The starting design is a 66-residue minibinder of four helices, set against an S-adenosyl-L-methionine-dependent methyltransferase from Mesorhizobium.

Target sequence: MEDAKPSRTALGVARMRALHQFSQQAALFRDPYASAILGDAAPTVQELEQEDERSRRMRLFVAARARLAEDWLAAAVHRGVQQVVVLGAGLDTFSLRNPYPDVAVFEVDHPATQAWKRKCIADAGLAEPRATMFVPVNFERQRPADELASAGLRQTEPSFFIWLGVVPYLSQDAIFSTLSWIAGMPGSEVVFDYSEPAENRDAAGQAALSFHAARVAAAGEPWISFFVPAALAQSLRELGFDEIEDLESSDIAGRFSRTPPKAETRNSGGHILRARRST

Starting binder sequence: DDEFEEFAKEMDELLEKLENGDEDAKDDIKMLIFYIFFVRFLDEFFDLLEENPLTEEELEDQKKNF

Predicted complex (target, then binder):
Amino acid sequence: MEDAKPSRTALGVARMRALHQFSQQAALFRDPYASAILGDAAPTVQELEQEDERSRRMRLFVAARARLAEDWLAAAVHRGVQQVVVLGAGLDTFSLRNPYPDVAVFEVDHPATQAWKRKCIADAGLAEPRATMFVPVNFERQRPADELASAGLRQTEPSFFIWLGVVPYLSQDAIFSTLSWIAGMPGSEVVFDYSEPAENRDAAGQAALSFHAARVAAAGEPWISFFVPAALAQSLRELGFDEIEDLESSDIAGRFSRTPPKAETRNSGGHILRARRST
Amino acid sequence: DDEFEEFAKEMDELLEKLENGDEDAKDDIKMLIFYIFFVRFLDEFFDLLEENPLTEEELEDQKKNF
């Protein structure tokens, strides 16, 4: 059935995770389920050898992003968090590899992608993930909060929200509606990635980005949401998040490399941010 | 630059597909956006992670500092 297919984005990111396991940087993010969940769609080592620069860059960033989010999750579990919510889970494998016996996982995704994921798990002969609730949500028509509550999320207890690869494709209103809801749950924490506006200063680049944004909007698709880091941090504090850690790409690399980044090097690209309401 | 012109052409082709009802173009647009805005200009990031990555033991030790 066509409705059971994942998005090509979910499949592409999943293939990147699987391909990463063959790479020399595999230790950065080990995922023993990455190839298995893909079945016949799993990449081969030959694909890594033939990988172009764009694909290699996306793959390595995806691995670093996943590692960082799961390291922050480990810290949250150490503080006593027992609920993990994966917003836009796609073919993410955390629920299959969850090492925390007292942690429940709530996976939120579009019904079609989620149905396809469950079929992939079954077809691969993998056990159903322990302590996991699959929460189908059409983000255009339903509120995740209502569906999560119906699935048993305890809003009086802290949760760790993983929200990777989703925020840039949402409207500002949708983003802040969800962040406001998370901020209403004391002890809760969210990790998401976002992009700064315009990553270079030349006028041609900015004009072309504006042209593309206008064309995407005219076709009825949301264009990427940008955030200025200082303004985003202020907005998050106004919502009630009092612990904010915002890492640009050089910060992320510096955590996972023996060589520190150059002090003056600044990337205007991807950020990974953690925000927690401690009280 | 020449890479930017290639992206503009690539985006135009995907938008035309979307306008003609090819729903797969939505996801291809998302992947192109991800490359353009998140990863395109991260040369130092990739150099650091590829040339001098932490070992698995060091990564586990680093995790304790969160």
């Amino acid at each position: 059935m066509e409705d059971a297919k994942p998005s090509r984005t979910a499949l592409g990111v999943a293939r990147m995770r699987a391909l990463h396991q063959f790479s020399q940087q595999a230790a950065l993010f080990r995922d023993p389920y990455a190839s298995a969940i893909l079945g016949d769609a799993a990449p081969t080592v030959q694909e890594l050898e033939q990988e172009d620069e764009r694909s290699r860059r996306m793959r390595l960033f995806v691995a670093a992003r996943a590692r960082l989010a799961e390291d922050w999750l480990a810290a949250a579990v150490h503080r006593g968090v027992q609920q993990v919510v994966v917003l836009g889970a796609g073919l993410d494998t955390f629920s299959l590899r969850n090492p925390y016996p007292d942690v429940a996982v709530f996976e939120v995704d579009h019904p079609a992608t989620q149905a396809w994921k469950r079929k992939c798990i079954a077809d691969a002969g993998l056990a159903e993930p322990r302590a996991t609730m699959f929460v189908p949500v059409n983000f255009e028509r339903q509120r995740p909060a209502d569906e999560l509550a119906s699935a048993g999320l305890r809003q009086t207890e802290p949760s760790f929200f993983i929200w990777l690869g989703v925020v840039p494709y949402l409207s500002q209103d949708a983003i802040f509606s969800t962040l406001s809801w998370i901020a209403g749950m004391p002890g809760s924490e969210v990790v998401f990635d976002y992009s700064e506006p315009a990553e270079n200063r030349d006028a041609a680049g900015q004009a072309a980005l504006s042209f593309h944004a206008a064309r995407v909007a005219a076709a009825g698709e949301p264009w990427i949401s940008f955030f200025v880091p200082a303004a985003l941090a202020q907005s998050l504090r106004e919502l009630g998040f009092d612990e904010i850690e915002d890492l640009e790409s050089s910060d992320i690399a510096g955590r996972f490399s023996r060589t520190p980044p150059k002090a003056e090097t600044r990337n205007s690209g991807g950020h990974i941010l953690r925000a927690r309401r401690s009280t | 630059d020449d890479e930017f012109e290639e992206f503009a052409k690539e985006m135009d082709e995907l938008l035309e597909k979307l306008e003609n009802g090819d729903e797969d173009a939505k996801d291809d647009i998302k992947m192109l956006i991800f490359y353009i805005f998140f990863v395109r200009f991260l040369d130092e990031f990739f150099d650091l992670l590829e040339e001098n990555p932490l070992t698995e033991e060091e990564l586990e030790d680093q995790k304790k500092n969160f």

The binder's second helix lays Phe34, Phe37 and Phe38 against a largely hydrophobic target surface that includes Met58, Phe61, Pro168 and Phe226. Its first helix lies along target residues 205–221, its third covers target Leu60 and Ala253, and its fourth reaches target Arg67 and Asp71. All structures and binding outcomes here are computed, not measured. Each variant is compared with the template, the best design up to that point.

## Phe37Trp

Relative to the template, Phe37Trp is predicted to make a poorer binder. Phe37 nestles among the target's Leu209, Trp223, Ile224 and Phe226. Tryptophan keeps the backbone hydrogen bond to target Ser195 but packs only against Phe226, suggesting that the larger ring fits this hydrophobic pocket badly. The edit is dropped.

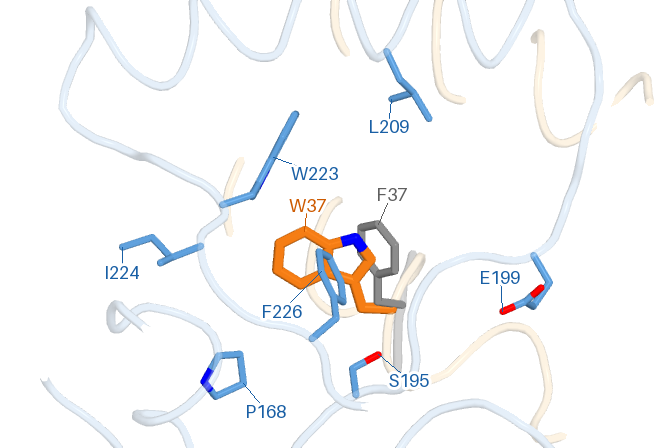
Phe37Trp near target Leu209, Trp223 and Phe226, with the old side chain gray, the new one orange and target residues blue. Dashes in these pictures mark polar contacts in a single prediction; the text follows the consensus of the predictions, so the two can differ.

## Phe41His

The Phe41His variant, modelled with the target, seems no different as a binder. Both rings merely graze target Arg57 and Asn267, with histidine also brushing Ser268, so there is probably little to gain or lose. The template stands.

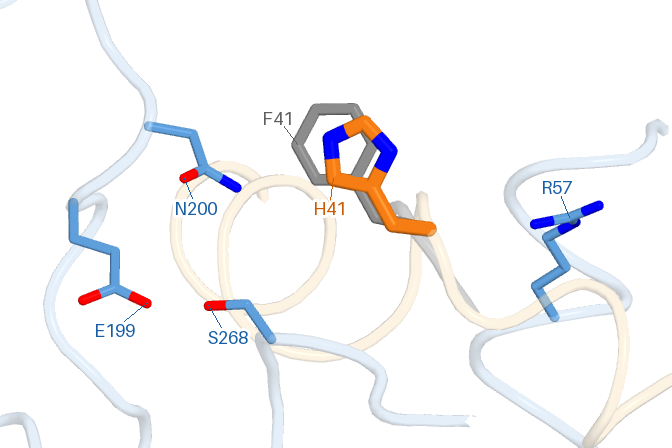
Phe41His beside target Arg57 and Ser268.

## Phe66Ile

The Phe66Ile variant's predicted affinity is about the same as the template's. The terminal phenylalanine rests on target Leu68, Asp71, Trp72 and Arg255, whereas isoleucine reaches only Asp71. The ring's extra packing apparently counts for little. The edit is not kept.

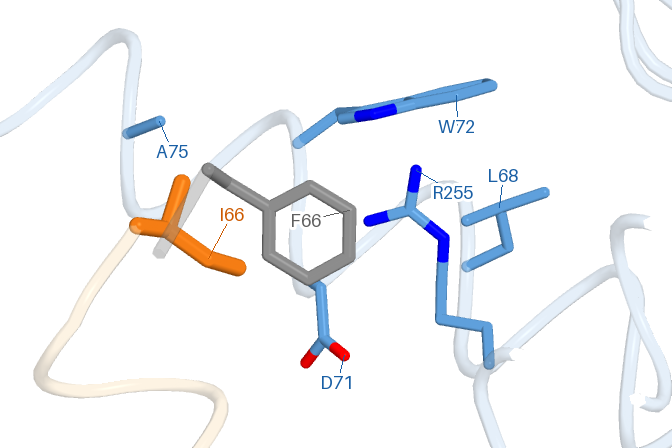
Phe66Ile with target Leu68, Asp71, Trp72 and Arg255.

## Phe37Gln and Glu44Asp

With Phe37Gln and Glu44Asp, the model looks like a worse binder than the template. Gln37 hydrogen-bonds to target Ser195 but loses Ile224 and brings a polar amide into a hydrophobic pocket. The shorter Asp44 gives up glutamate's contacts with target Pro261, Lys262 and Thr265. Either change could be responsible, and both are discarded.

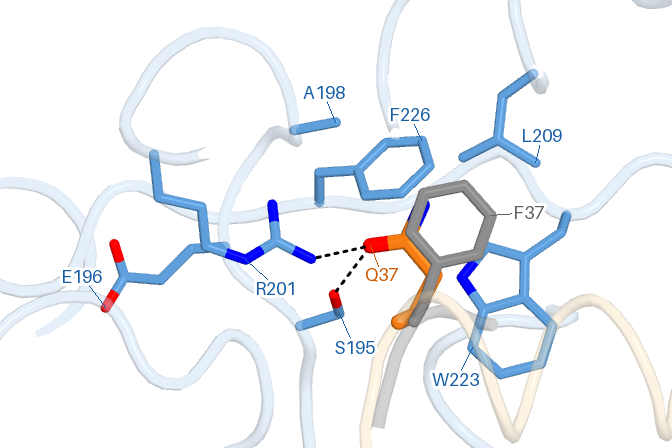
Phe37Gln among target Ser195, Leu209, Trp223 and Phe226.

## Lys26Leu and Phe34Tyr

Together, Lys26Leu and Phe34Tyr seem to leave predicted complex formation unaffected. Leu26 trades a salt bridge with target Glu221 for packing on Trp223. Tyr34 loses target Val62 but hydrogen-bonds to Arg65 and Asp193. Gains and losses may cancel, and the template is unchanged.

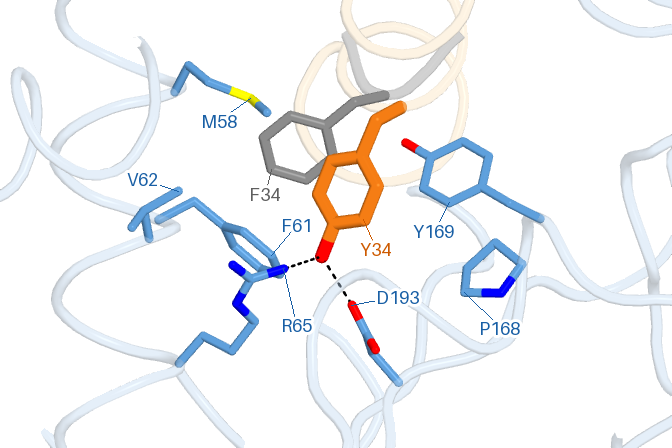
Phe34Tyr with target Met58, Phe61, Arg65 and Asp193.

## Asp12Asn

Against the target, the Asp12Asn variant is predicted to perform on par with the template. A salt bridge to target Arg215 becomes a neutral hydrogen bond, which suggests that the charge is dispensable. The template retains Asp12.

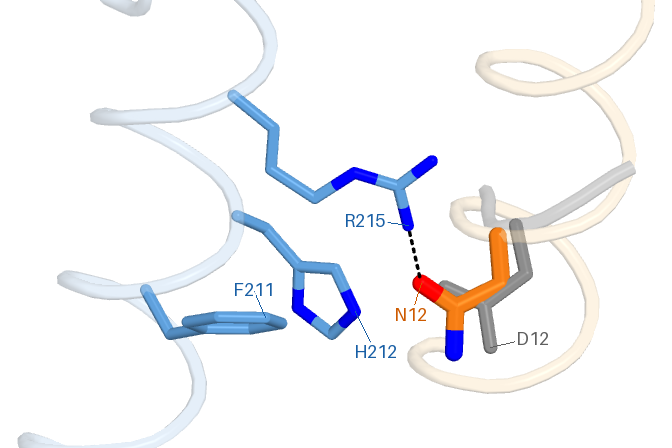
Asp12Asn beside target Arg215.

## Phe37Met and Leu54Ile

Phe37Met and Leu54Ile together make a poorer binder in the prediction. Met37 shifts toward target Pro168 and Tyr169, leaving Leu209, Trp223 and Ile224. Ile54 keeps its backbone hydrogen bond to target Phe256 but no longer packs on Arg258. A flexible chain may fill the pocket less well than a phenyl ring, though the effects cannot be separated. Neither edit is kept.

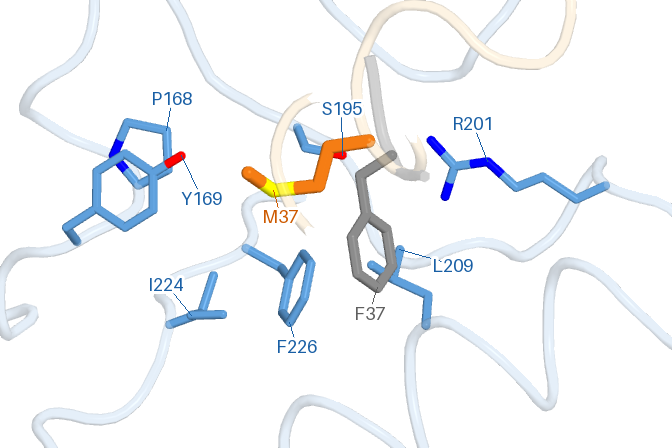
Phe37Met with target Pro168, Tyr169, Leu209 and Phe226.

## Phe7Leu

Modelled in the complex, the Phe7Leu variant is seemingly a stronger binder. Phe7 only skims target Arg54, and leucine skims Arg54 and His212, so direct contacts do not explain the gain. The smaller side chain may let the first helix settle differently: binder Ala8 now meets target Phe211, and binder Met11 moves from target His212 to Val216. This variant becomes the template.

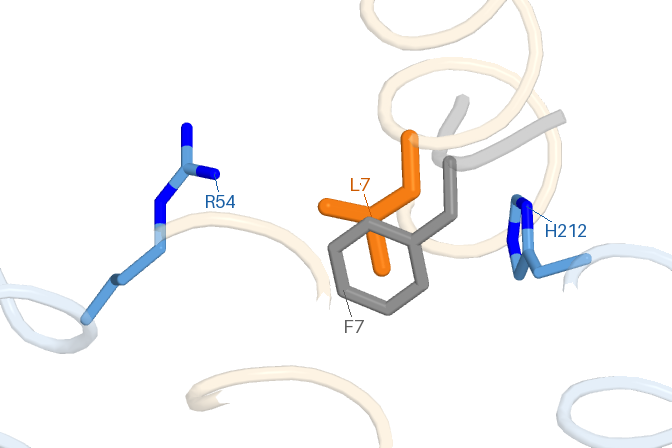
Phe7Leu near target Arg54 and His212.

## Gln62Tyr

For Gln62Tyr, computed affinity is lower than the template's. Glutamine hydrogen-bonds to the backbone of target Arg255; tyrosine still bonds to that residue and adds packing on Phe256. However, the salt bridge from binder Glu60 to target Arg67 disappears, as does the backbone bond from binder Phe38 to target Gly270, so the bulky ring may disturb the wider fit. Gln62 stays.

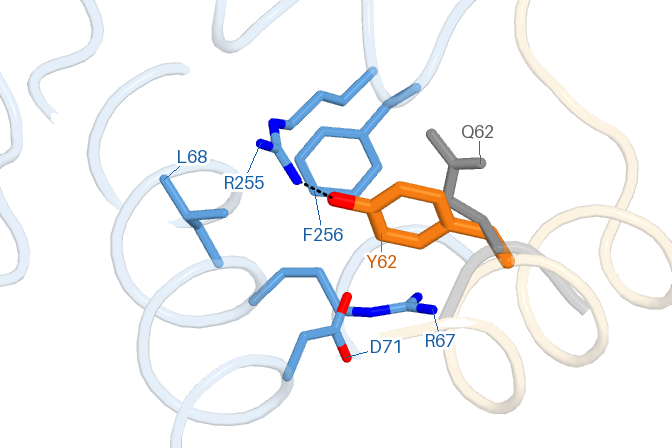
Gln62Tyr with target Arg67, Arg255 and Phe256.

## Asp12Glu and Glu58Tyr

The variant with Asp12Glu and Glu58Tyr looks, by prediction, like a far worse binder than the template. Glu12 preserves the salt bridge to target Arg215 and adds contact with His212. Tyr58 packs along target Phe256 to Arg258 and hydrogen-bonds to the backbone there, but forfeits the salt bridge with Arg258. That lost charge pair is a plausible cause, though not an isolated one. Both edits are dropped.

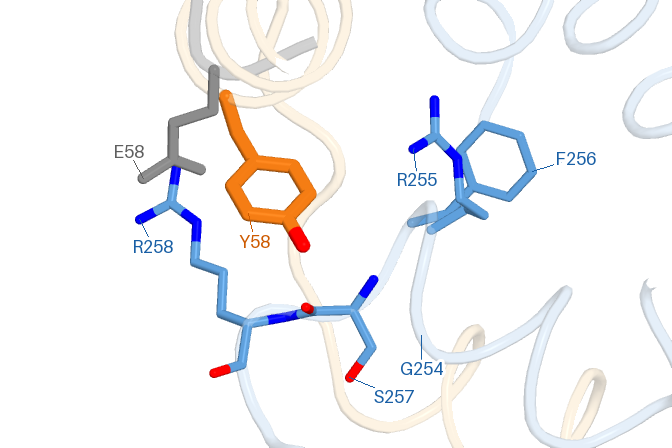
Glu58Tyr against target Phe256, Ser257 and Arg258.

## Leu42Met and Lys63Arg

Relative to the template, Leu42Met with Lys63Arg is expected to favor complex formation. Met42 keeps leucine's contacts with target Phe61 and Ser249 and extends to Gly269. Where lysine only packed on target Asp71, Arg63 forms a salt bridge and also touches Ala74, despite the nearby positive charge of Arg67. Longer reach may help at either site, and both edits enter the template.

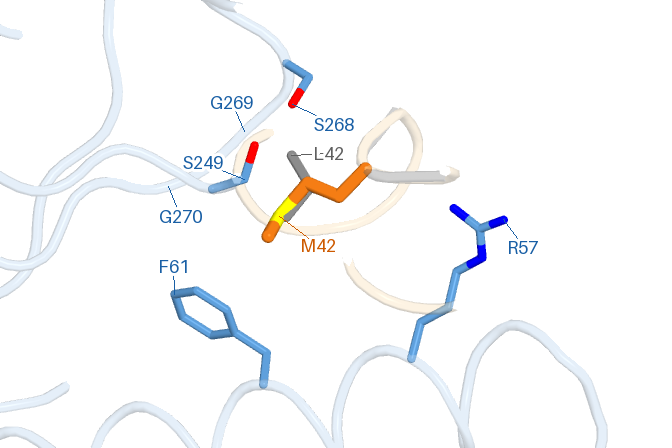
Leu42Met with target Phe61, Ser249 and Gly269.

## Phe46Val

The Phe46Val variant performs about as well as the template in the model. Valine packs on target Arg57 and Leu60 just as phenylalanine does, so a small hydrophobic group appears sufficient. The edit is not carried forward.

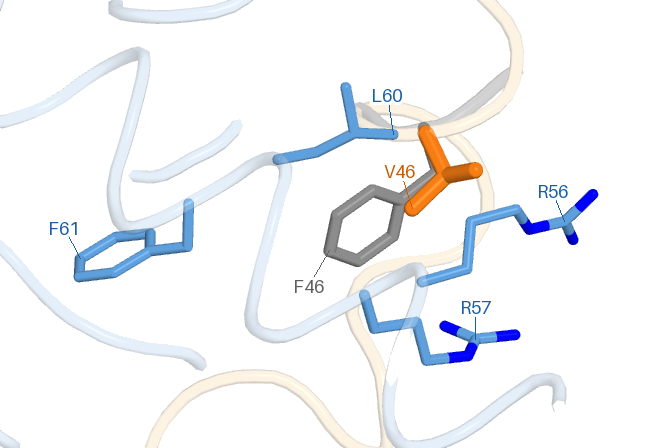
Phe46Val beside target Arg57 and Leu60.

## Asp47Phe and Phe66Gln

Asp47Phe and Phe66Gln are predicted to yield a better binder than the template. Neither residue at binder position 47 makes lasting contact with the target. Gln66 gives up the ring's contact with target Trp72 but hydrogen-bonds to Arg255 and the backbone of Asp71. These bonds offer the more visible explanation, although Phe47 could act indirectly. The pair joins the template.

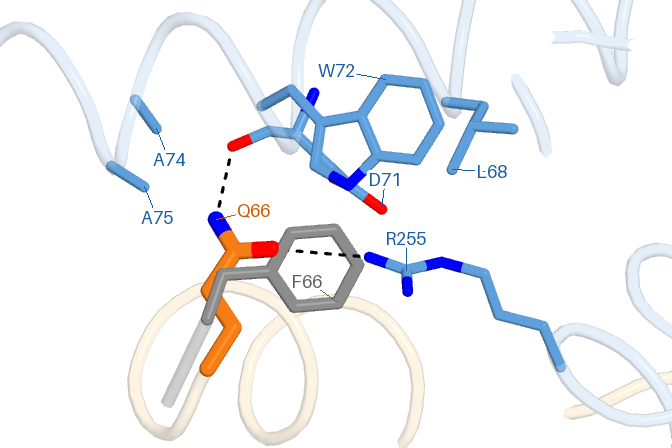
Phe66Gln with target Asp71, Trp72, Ala75 and Arg255.

## Tyr35Gln and Leu49Gln

The variant carrying Tyr35Gln and Leu49Gln, modelled with the target, is seemingly a much weaker binder. Gln35 still touches target Met58 but replaces packing on Arg54 with a hydrogen bond. Leu49 sits against target Leu60 and Phe256, whereas Gln49 hardly reaches the surface. Lost hydrophobic packing at either site is a likely cause, and both edits are rejected.

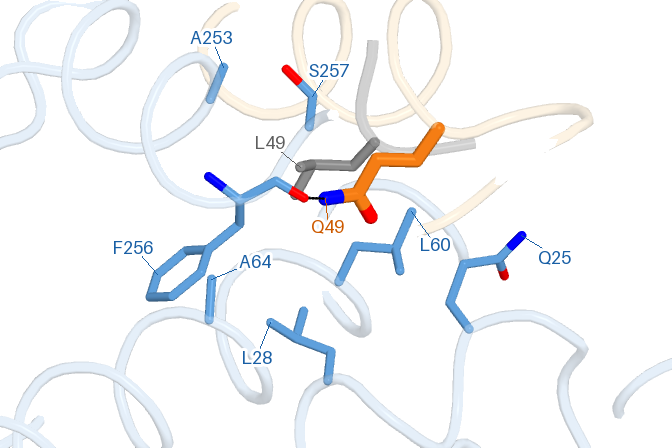
Leu49Gln near target Gln25, Leu60 and Phe256.

## Leu15Lys and Arg63Asp

With Leu15Lys and Arg63Asp, predicted affinity falls below the template's. Lys15 exchanges packing on target Arg215 and Ala219 for a hydrogen bond to the Arg215 backbone. Asp63 pairs with target Arg67 but now faces the like charge of Asp71, and binder Leu59 loses its contacts with target Leu28, Arg67 and Phe256. Either edit may be at fault, and neither is kept.

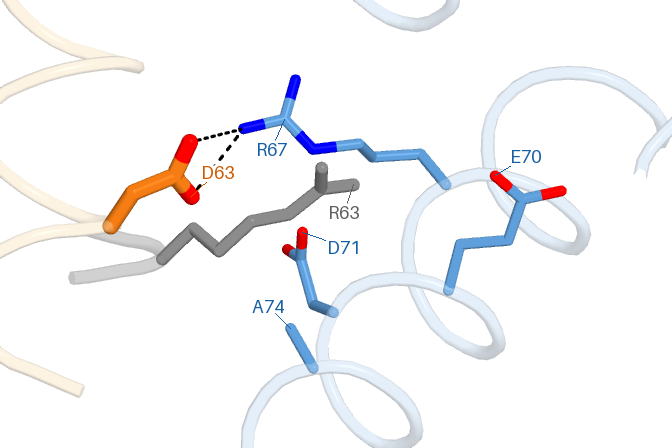
Arg63Asp with target Arg67 and Asp71.

## The resulting design

The best design overall carries Phe7Leu, Leu42Met, Asp47Phe, Lys63Arg and Phe66Gln. It is predicted to bind far better than the starting design, with a confidently modelled interface.

Final binder sequence: DDEFEELAKEMDELLEKLENGDEDAKDDIKMLIFYIFFVRFMDEFFFLLEENPLTEEELEDQRKNQ

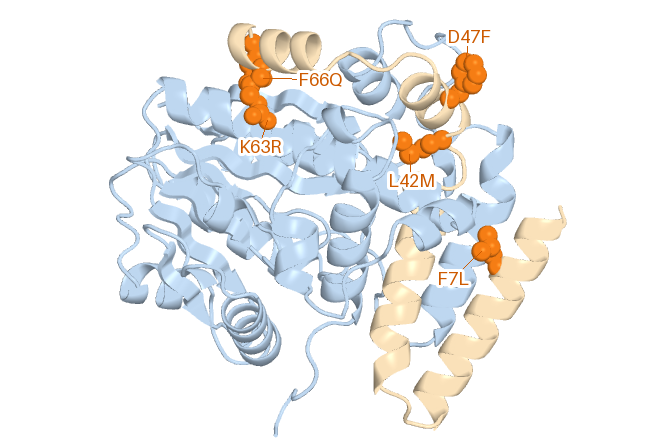
The final complex, with the target pale blue, the binder pale orange and side chains that differ from the start as orange spheres.

The predictions favor a hydrophobic core, with binder Phe34 and Phe38 around target Phe61 and, most clearly, phenylalanine at position 37 against target Leu209, Ile224 and Phe226. They prefer leucine to phenylalanine at binder position 7. Evidence from paired edits, which is less certain, supports hydrophobic packing from binder Leu15, Tyr35, Met42 and Leu49, glutamates at 44 and 58, and arginine at 63 and glutamine at 66 facing target Asp71. Binder positions 12, 41 and 46 tolerate modest changes.

The models argue against tryptophan at binder position 37 and tyrosine at 62. More tentatively, they disfavor polar replacements at 15, 35, 37 and 49, a shorter acid at 44, loss of the charge at 58, and a negative charge at 63.